A binder for this site has to cover exposed aromatic side chains while also satisfying the backbone groups and charged residues that lie among them. The site spans strands, loops and a short helix of a beta/gamma crystallin 'Greek key' domain-containing protein from jawed vertebrates (Gnathostomata), and the binder is a helical miniprotein of 94 residues. All structures and binding effects described here are predicted by computation, and none is measured.

Target sequence: MRIYERPDFGGQMMEFMDDCPSVYDRFRYRDIHSCHVMDGYWIFYEHPNYRGRQYFMRPGEYRRYSDWGGYRSTIGSFRRMRDF

Starting binder: SEEEEAEAEEAAEEATGVYTPEDIEDFRAAVEAQELIIEFKRTKDPRVLRKVRRALRTMERLIEKRRAKKKFRQARALKAALANLERQLELALQ

The two are predicted to dock like this:
Amino acid sequence: MRIYERPDFGGQMMEFMDDCPSVYDRFRYRDIHSCHVMDGYWIFYEHPNYRGRQYFMRPGEYRRYSDWGGYRSTIGSFRRMRDF
Amino acid sequence: SEEEEAEAEEAAEEATGVYTPEDIEDFRAAVEAQELIIEFKRTKDPRVLRKVRRALRTMERLIEKRRAKKKFRQARALKAALANLERQLELALQ
Repeated sequence: MRIYERPDFGGQMMEFMDDCPSVYDRFRYRDIHSCHVMDGYWIFYEHPNYRGRQYFMRPGEYRRYSDWGGYRSTIGSFRRMRDF
Repeated sequence: SEEEEAEAEEAAEEATGVYTPEDIEDFRAAVEAQELIIEFKRTKDPRVLRKVRRALRTMERLIEKRRAKKKFRQARALKAALANLERQLELALQ
């Protein structure tokens, strides 16, 4: 999965293959403005350590946080659900 | 207690990192409900709202199905997902 600093896949980018308990520690931002889920299923969490509001991320393009149903771009952590 | 033993067994299975067909079923049900809520927020179409309510009822049935199989951790996780989606729907209805 690729996460982006800005909407429409803009700005700083980082790629993840597995869980991230603290987005800020790895990405240096408290927000994810867009993402591309190339493979797998992921859960976004508002706070670090898999806490707060959850957003369910199937493979696809999310050009802004409203594309996953968020009211703000704050994402503190995320987990990967593994396929069979 | 019997419930505590079941949860310990369930936690041990989760630690293997292998997702069951039931885990995928639960996730897909949550994704479907979320996508329908997003569509309702955009369209305000009553027919979409009916689909949302149906998708949420499917999650309720899955929760009970997991509890009947003593998958209490999985049922609690799905219940938390349902509560989050119900809150998103409430905001969309405002």

Each mutant makes one mutation in the running best, initially the starting binder, and is compared with it.

What does F27W, a larger aromatic ring on the binder's helix 2, do? Predicted binding is reduced. The binder's Phe27 lies against target Tyr41, Trp42, Ile43, Phe56 and Met81, whereas the tryptophan mutant cannot be placed reliably on the target. The indole may be too large for this hydrophobic patch, and Phe27 stays.

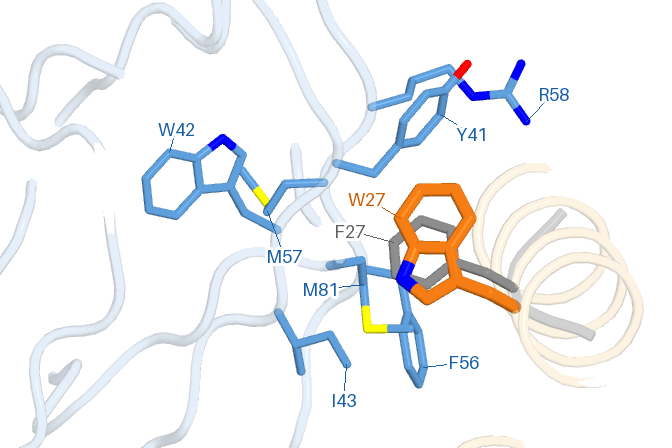
F27W, with the old side chain in gray, the new one in orange and target residues, including Tyr41, Ile43, Phe56 and Met81, in blue. Each close-up shows one of several predicted models, with close polar atoms joined by dashes; the description keeps to bonds found in a majority of the models.

How does the smaller ring of F27H fare? It too is predicted to destabilize the complex, and no dependable binding geometry emerges. Histidine is more polar than phenylalanine, so the two mutants together suggest that both size and hydrophobicity matter here.

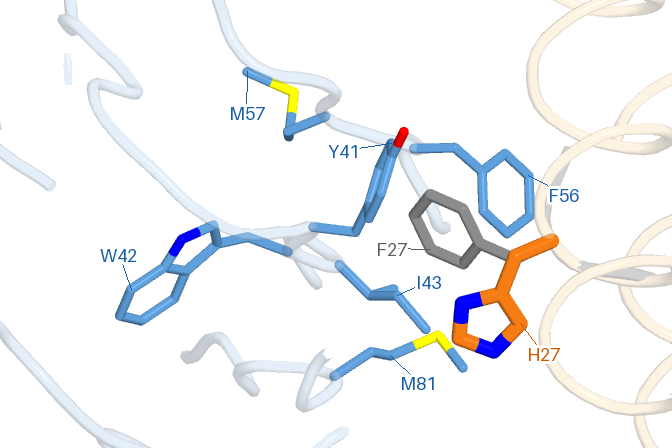
F27H, overlaid on the earlier pose, among target Tyr41, Trp42, Ile43, Phe56 and Met81.

What follows from N84Y on helix 4? Predicted binding is reduced. The binder's Asn84 hydrogen-bonds to the backbone of target Gln54, in a strand. A much longer tyrosine probably cannot reproduce that bond, although the mutant's placement is too uncertain to show this.

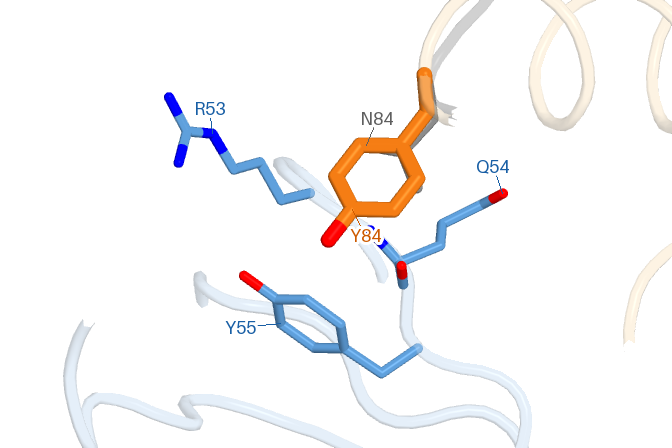
N84Y, overlaid on the earlier pose, beside target Arg53, Gln54 and Tyr55.

What happens when R28E reverses a charge on helix 2? Predicted binding is improved, and this mutant becomes the running best. The binder's Arg28 only grazes target Tyr41, but Glu28 hydrogen-bonds to it. The binder also shifts, so that its loop residue Tyr19 gains packing against target Tyr41 and hydrogen bonds to the backbone of target Tyr41 and Met81. A carboxylate is a good acceptor for a tyrosine hydroxyl, and its charge plausibly suits nearby target Arg58.

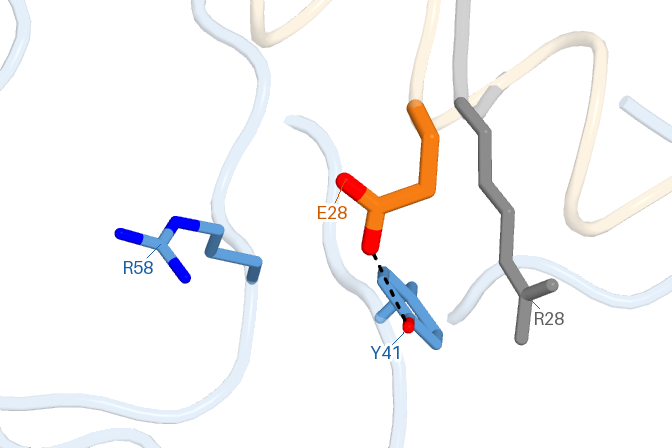
R28E with target Tyr41 and Arg58.

How does E28V at the same position compare? It is predicted to destabilize the complex greatly, leaving no trustworthy model of the bound state. Valine cannot make the hydrogen bond to target Tyr41, which suggests that glutamate contributes more than the mere removal of arginine. The binder keeps Glu28.

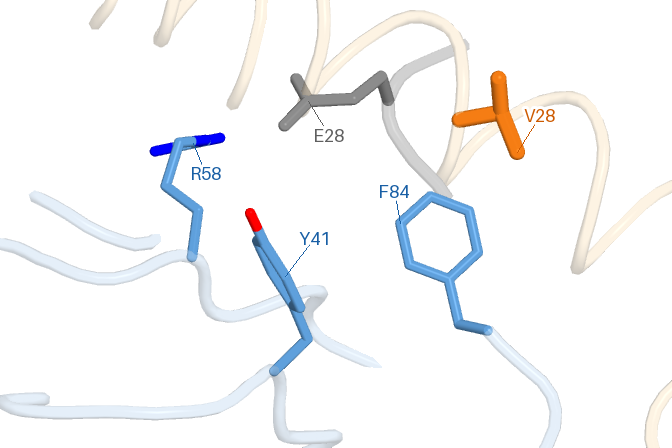
E28V with target Tyr41, Arg58 and Phe84.

What is the effect of A30D, further along helix 2? Predicted binding is sharply reduced. The binder's Ala30 rests its methyl group on target Phe56, while the mutant has no clear docking arrangement. A likely cost is stripping water from a carboxylate beside a nonpolar ring.

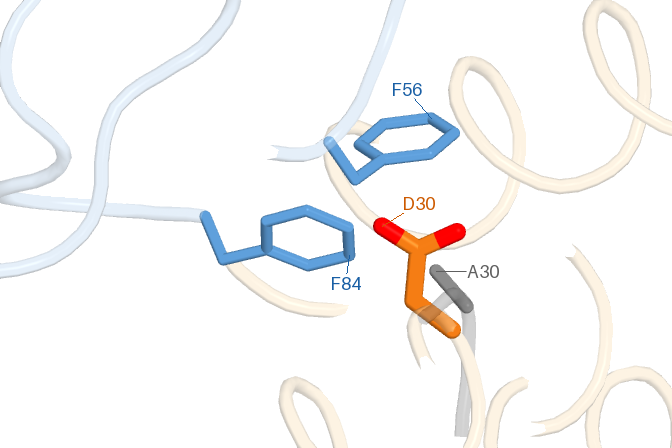
A30D, overlaid on the earlier pose, near target Phe56 and Phe84.

What does Q34R on helix 2 bring? The mutation is predicted to destabilize the complex strongly. The binder's Gln34 both lies against target Phe56 and hydrogen-bonds to its backbone. The mutant's contacts cannot be assigned with confidence, but arginine, though also a hydrogen-bond donor, may have the wrong length and charge to replace the amide.

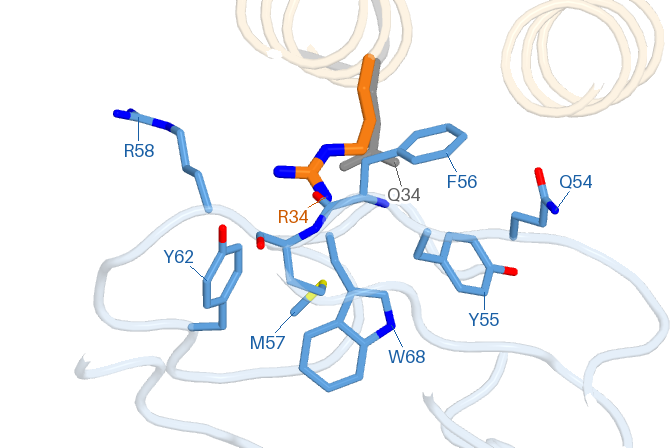
Q34R, overlaid on the earlier pose, with target residues including Tyr55, Phe56, Arg58 and Trp68.

And what of a nonpolar side chain there, in Q34I? Predicted binding is again greatly reduced, and the binder's position is unresolved. Isoleucine's side chain cannot bond to the backbone of target Phe56. Together with Q34R, this points to a need for a polar group with a particular reach.

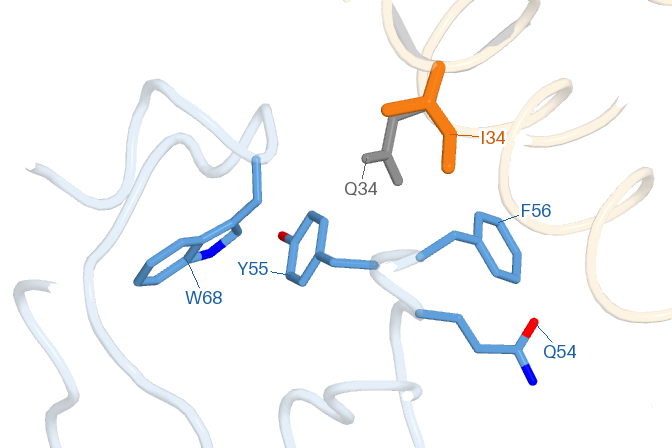
Q34I, overlaid on the earlier pose, with target Gln54, Tyr55, Phe56 and Trp68.

What comes of shortening a helix 2 side chain with D26A? Predicted binding is greatly improved, and D26A joins R28E in the running best. Both Asp26 and Ala26 of the binder contact target Phe84, and the binder's Gln74 now also meets target Asp83. Since position 26 keeps its partner, the gain probably comes from offering that aromatic ring a methyl group in place of a charge. Alanine also favors a helix more than aspartate does.

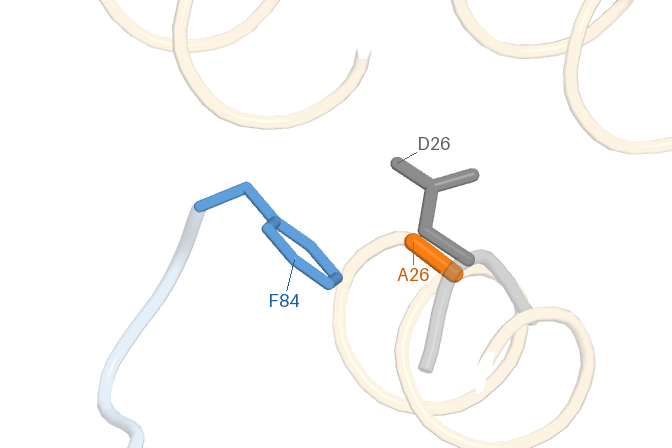
D26A next to target Phe84.

How does the complex respond to A77I on helix 4? Predicted binding is reduced by a wide margin. The binder's Ile77 touches target Phe84 just as Ala77 does, but binder Ala26 and Phe27 lose that ring, and binder Asp23 loses target Asp83. The added bulk seems to pry the end of the target chain away from helix 2.

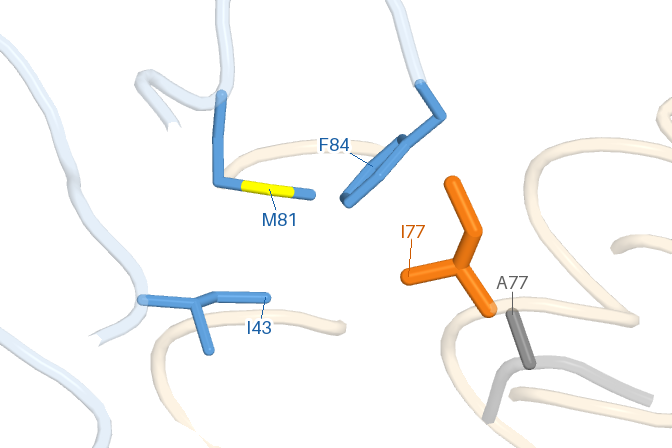
A77I with target Ile43, Met81 and Phe84.

What about A30H? A large destabilization is predicted, with no convincing bound arrangement. Histidine puts a polar ring where the binder's Ala30 meets target Phe56. As with aspartate, either size or polarity could be responsible, and the alanine is retained.

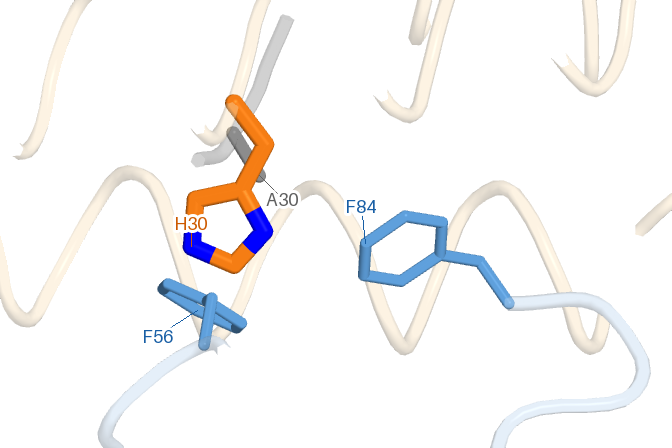
A30H, overlaid on the earlier pose, near target Phe56 and Phe84.

What does D23Q, early in helix 2, change? It is predicted to stabilize the complex and is carried forward in the running best. The binder's Asp23 sits against target Asp83, an acid beside an acid. Gln23 instead hydrogen-bonds to the backbone of target Arg82 and contacts target Phe84. Elsewhere, binder Ala77 gains target Asp83, binder Ala26 loses target Phe84, and binder Arg73 loses its salt bridge to target Asp83. The new bond and relief of charge repulsion may outweigh those losses.

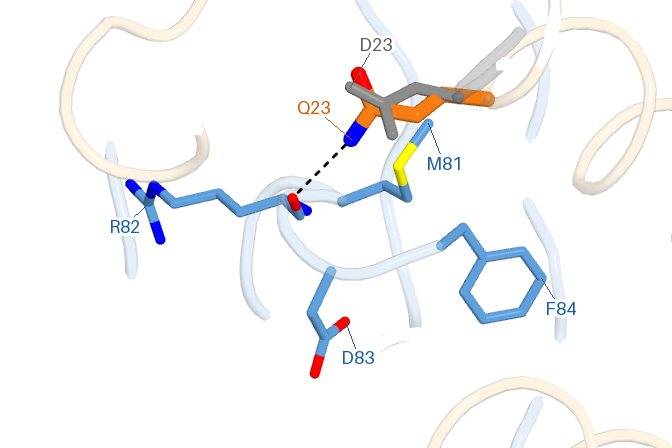
D23Q with target Met81, Arg82, Asp83 and Phe84.

Does removing a charge from helix 4 with R73M matter? Predicted binding is essentially unchanged, so the running best keeps Arg73. Either side chain only brushes target Asp83, and with the salt bridge already gone there is presumably little to lose. New contacts of binder Gln23 with target Met81 and binder Ala26 with target Phe84 bring no evident advantage.

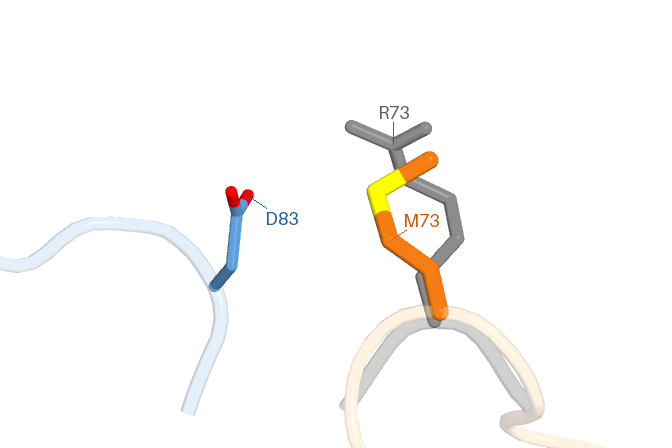
R73M near target Asp83.

What results from trimming helix 2 by a carbon with I24V? Predicted binding stays about the same, and the mutation is not kept. The binder's Ile24 and Val24 both lean on target Tyr41, so the shorter branched side chain appears sufficient.

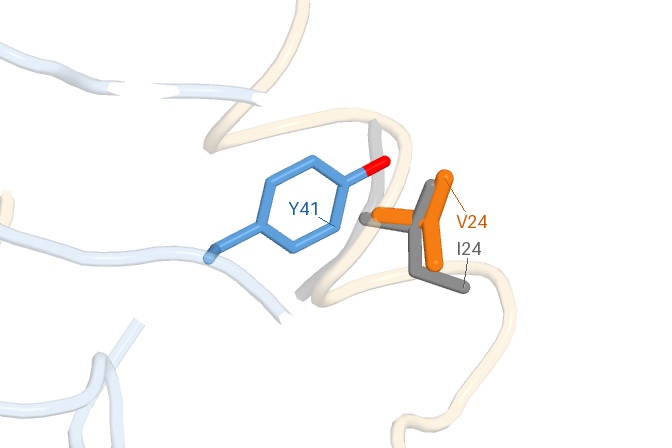
I24V beside target Tyr41.

How does N84L, a nonpolar residue of similar shape, perform? Predicted binding is reduced. The binder's Leu84 still touches target Gln54 but lacks asparagine's hydrogen bond to its backbone. Binder Tyr19, Ile24 and Phe27 also lose target Met81, Tyr41 and Ile43, respectively, although binder Ala26 gains target Phe84 and binder Phe27 gains target Arg82. Read alongside N84Y, this suggests that the amide helps hold the binder in register.

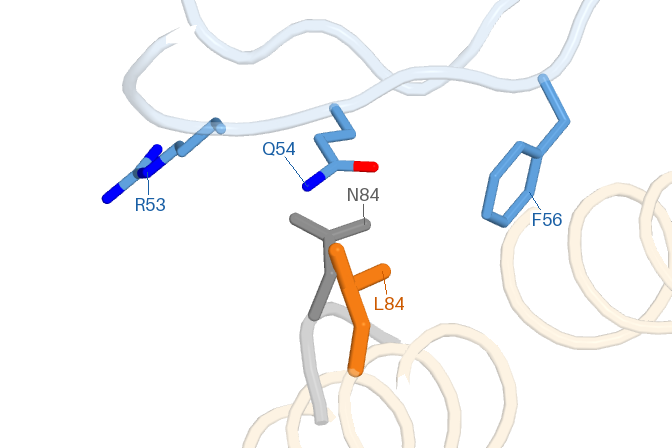
N84L with target Arg53, Gln54 and Phe56.

Where does Q34L leave the design? It is predicted to destabilize the complex severely. In the running best, Gln34 hydrogen-bonds to the backbone of target Phe56 and Trp68, whereas Leu34 merely packs against target Tyr55 and Phe56. Binder Ala26 and Gln88 gain target Phe84 and Arg53, respectively, but binder Tyr19, Ile24 and Phe27 lose the same contacts as in N84L. All three replacements at position 34 are consistent with a need for glutamine's precisely placed amide.

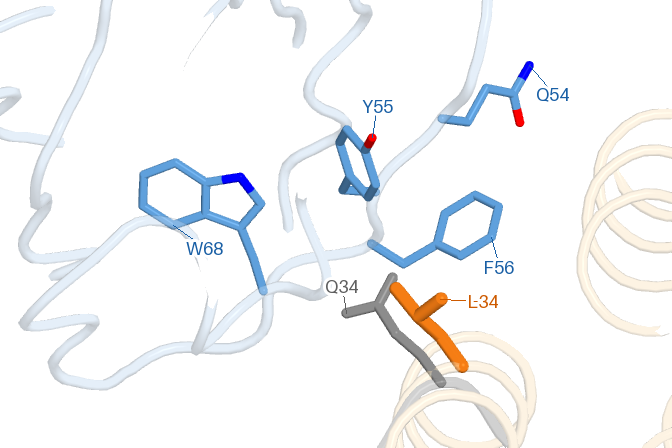
Q34L with target Gln54, Tyr55, Phe56 and Trp68.

What does the larger side chain of A81L do on helix 4? Predicted binding is greatly reduced. Like Ala81, the binder's Leu81 contacts target Phe56 and Phe84, and binder Asn84 now reaches target Phe56 too. Yet binder Tyr19, Ile24 and Phe27 again part from target Met81, Tyr41 and Ile43. Leucine may act as a wedge where alanine allows a close approach.

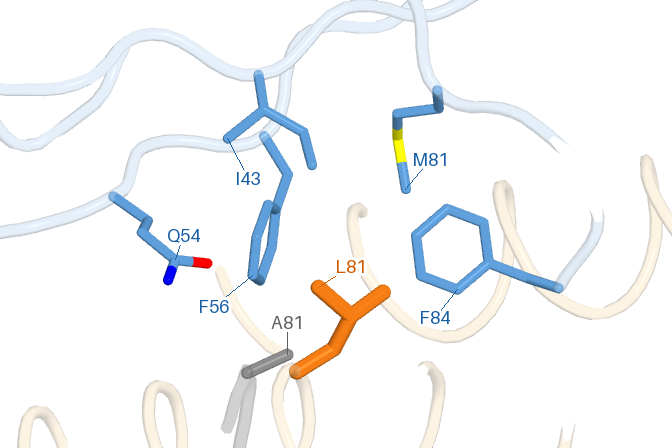
A81L with target residues including Ile43, Phe56, Met81 and Phe84.

How does Q88I on helix 4 turn out? Predicted binding is roughly unchanged, and the running best keeps Gln88. That glutamine hydrogen-bonds to the backbone of target Gln54, while isoleucine only skims target Gln54, Tyr55 and Tyr71. The contacts do not explain why this backbone bond is dispensable.

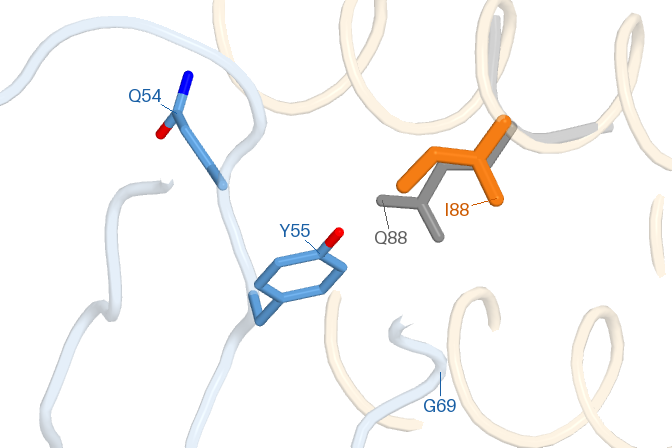
Q88I with target Gln54, Tyr55 and Gly69.

The best design overall combines D23Q, D26A and R28E. Its predicted binding is greatly improved over the start, and its interface is modelled with confidence.

Final binder: SEEEEAEAEEAAEEATGVYTPEQIEAFEAAVEAQELIIEFKRTKDPRVLRKVRRALRTMERLIEKRRAKKKFRQARALKAALANLERQLELALQ

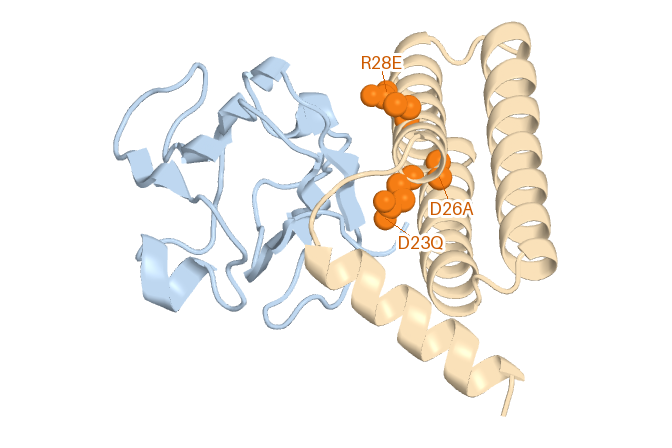
The whole final complex, with the target in pale blue, the binder in pale orange and the side chains that differ from the start as orange spheres.

The predictions favor a binder that fits closely around the target's Phe56 and Phe84. At its center is binder Phe27, which in the final model touches both rings as well as target Tyr41, Ile43, Met57 and Met81, and is preferred to tryptophan or histidine. Around it, alanine is favored at binder positions 26, 30, 77 and 81. Avoid aspartate at 26, larger polar residues at 30, and added hydrophobic bulk at 77 or 81.

The predictions also favor well-placed polar groups around that core, especially amides that reach the target's backbone: binder Gln34 to target Phe56 and Trp68, binder Asn84 to target Gln54, and binder Gln23 to target Arg82. Glutamate is preferred to arginine or valine at binder position 28, where the final model shows a hydrogen bond to target Tyr41 and a salt bridge to target Arg58. Avoid nonpolar replacements at binder positions 28, 34 and 84, and an acid at 23. Binder positions 24, 73 and 88 look more permissive, each accepting the one substitution tried with little change in predicted binding.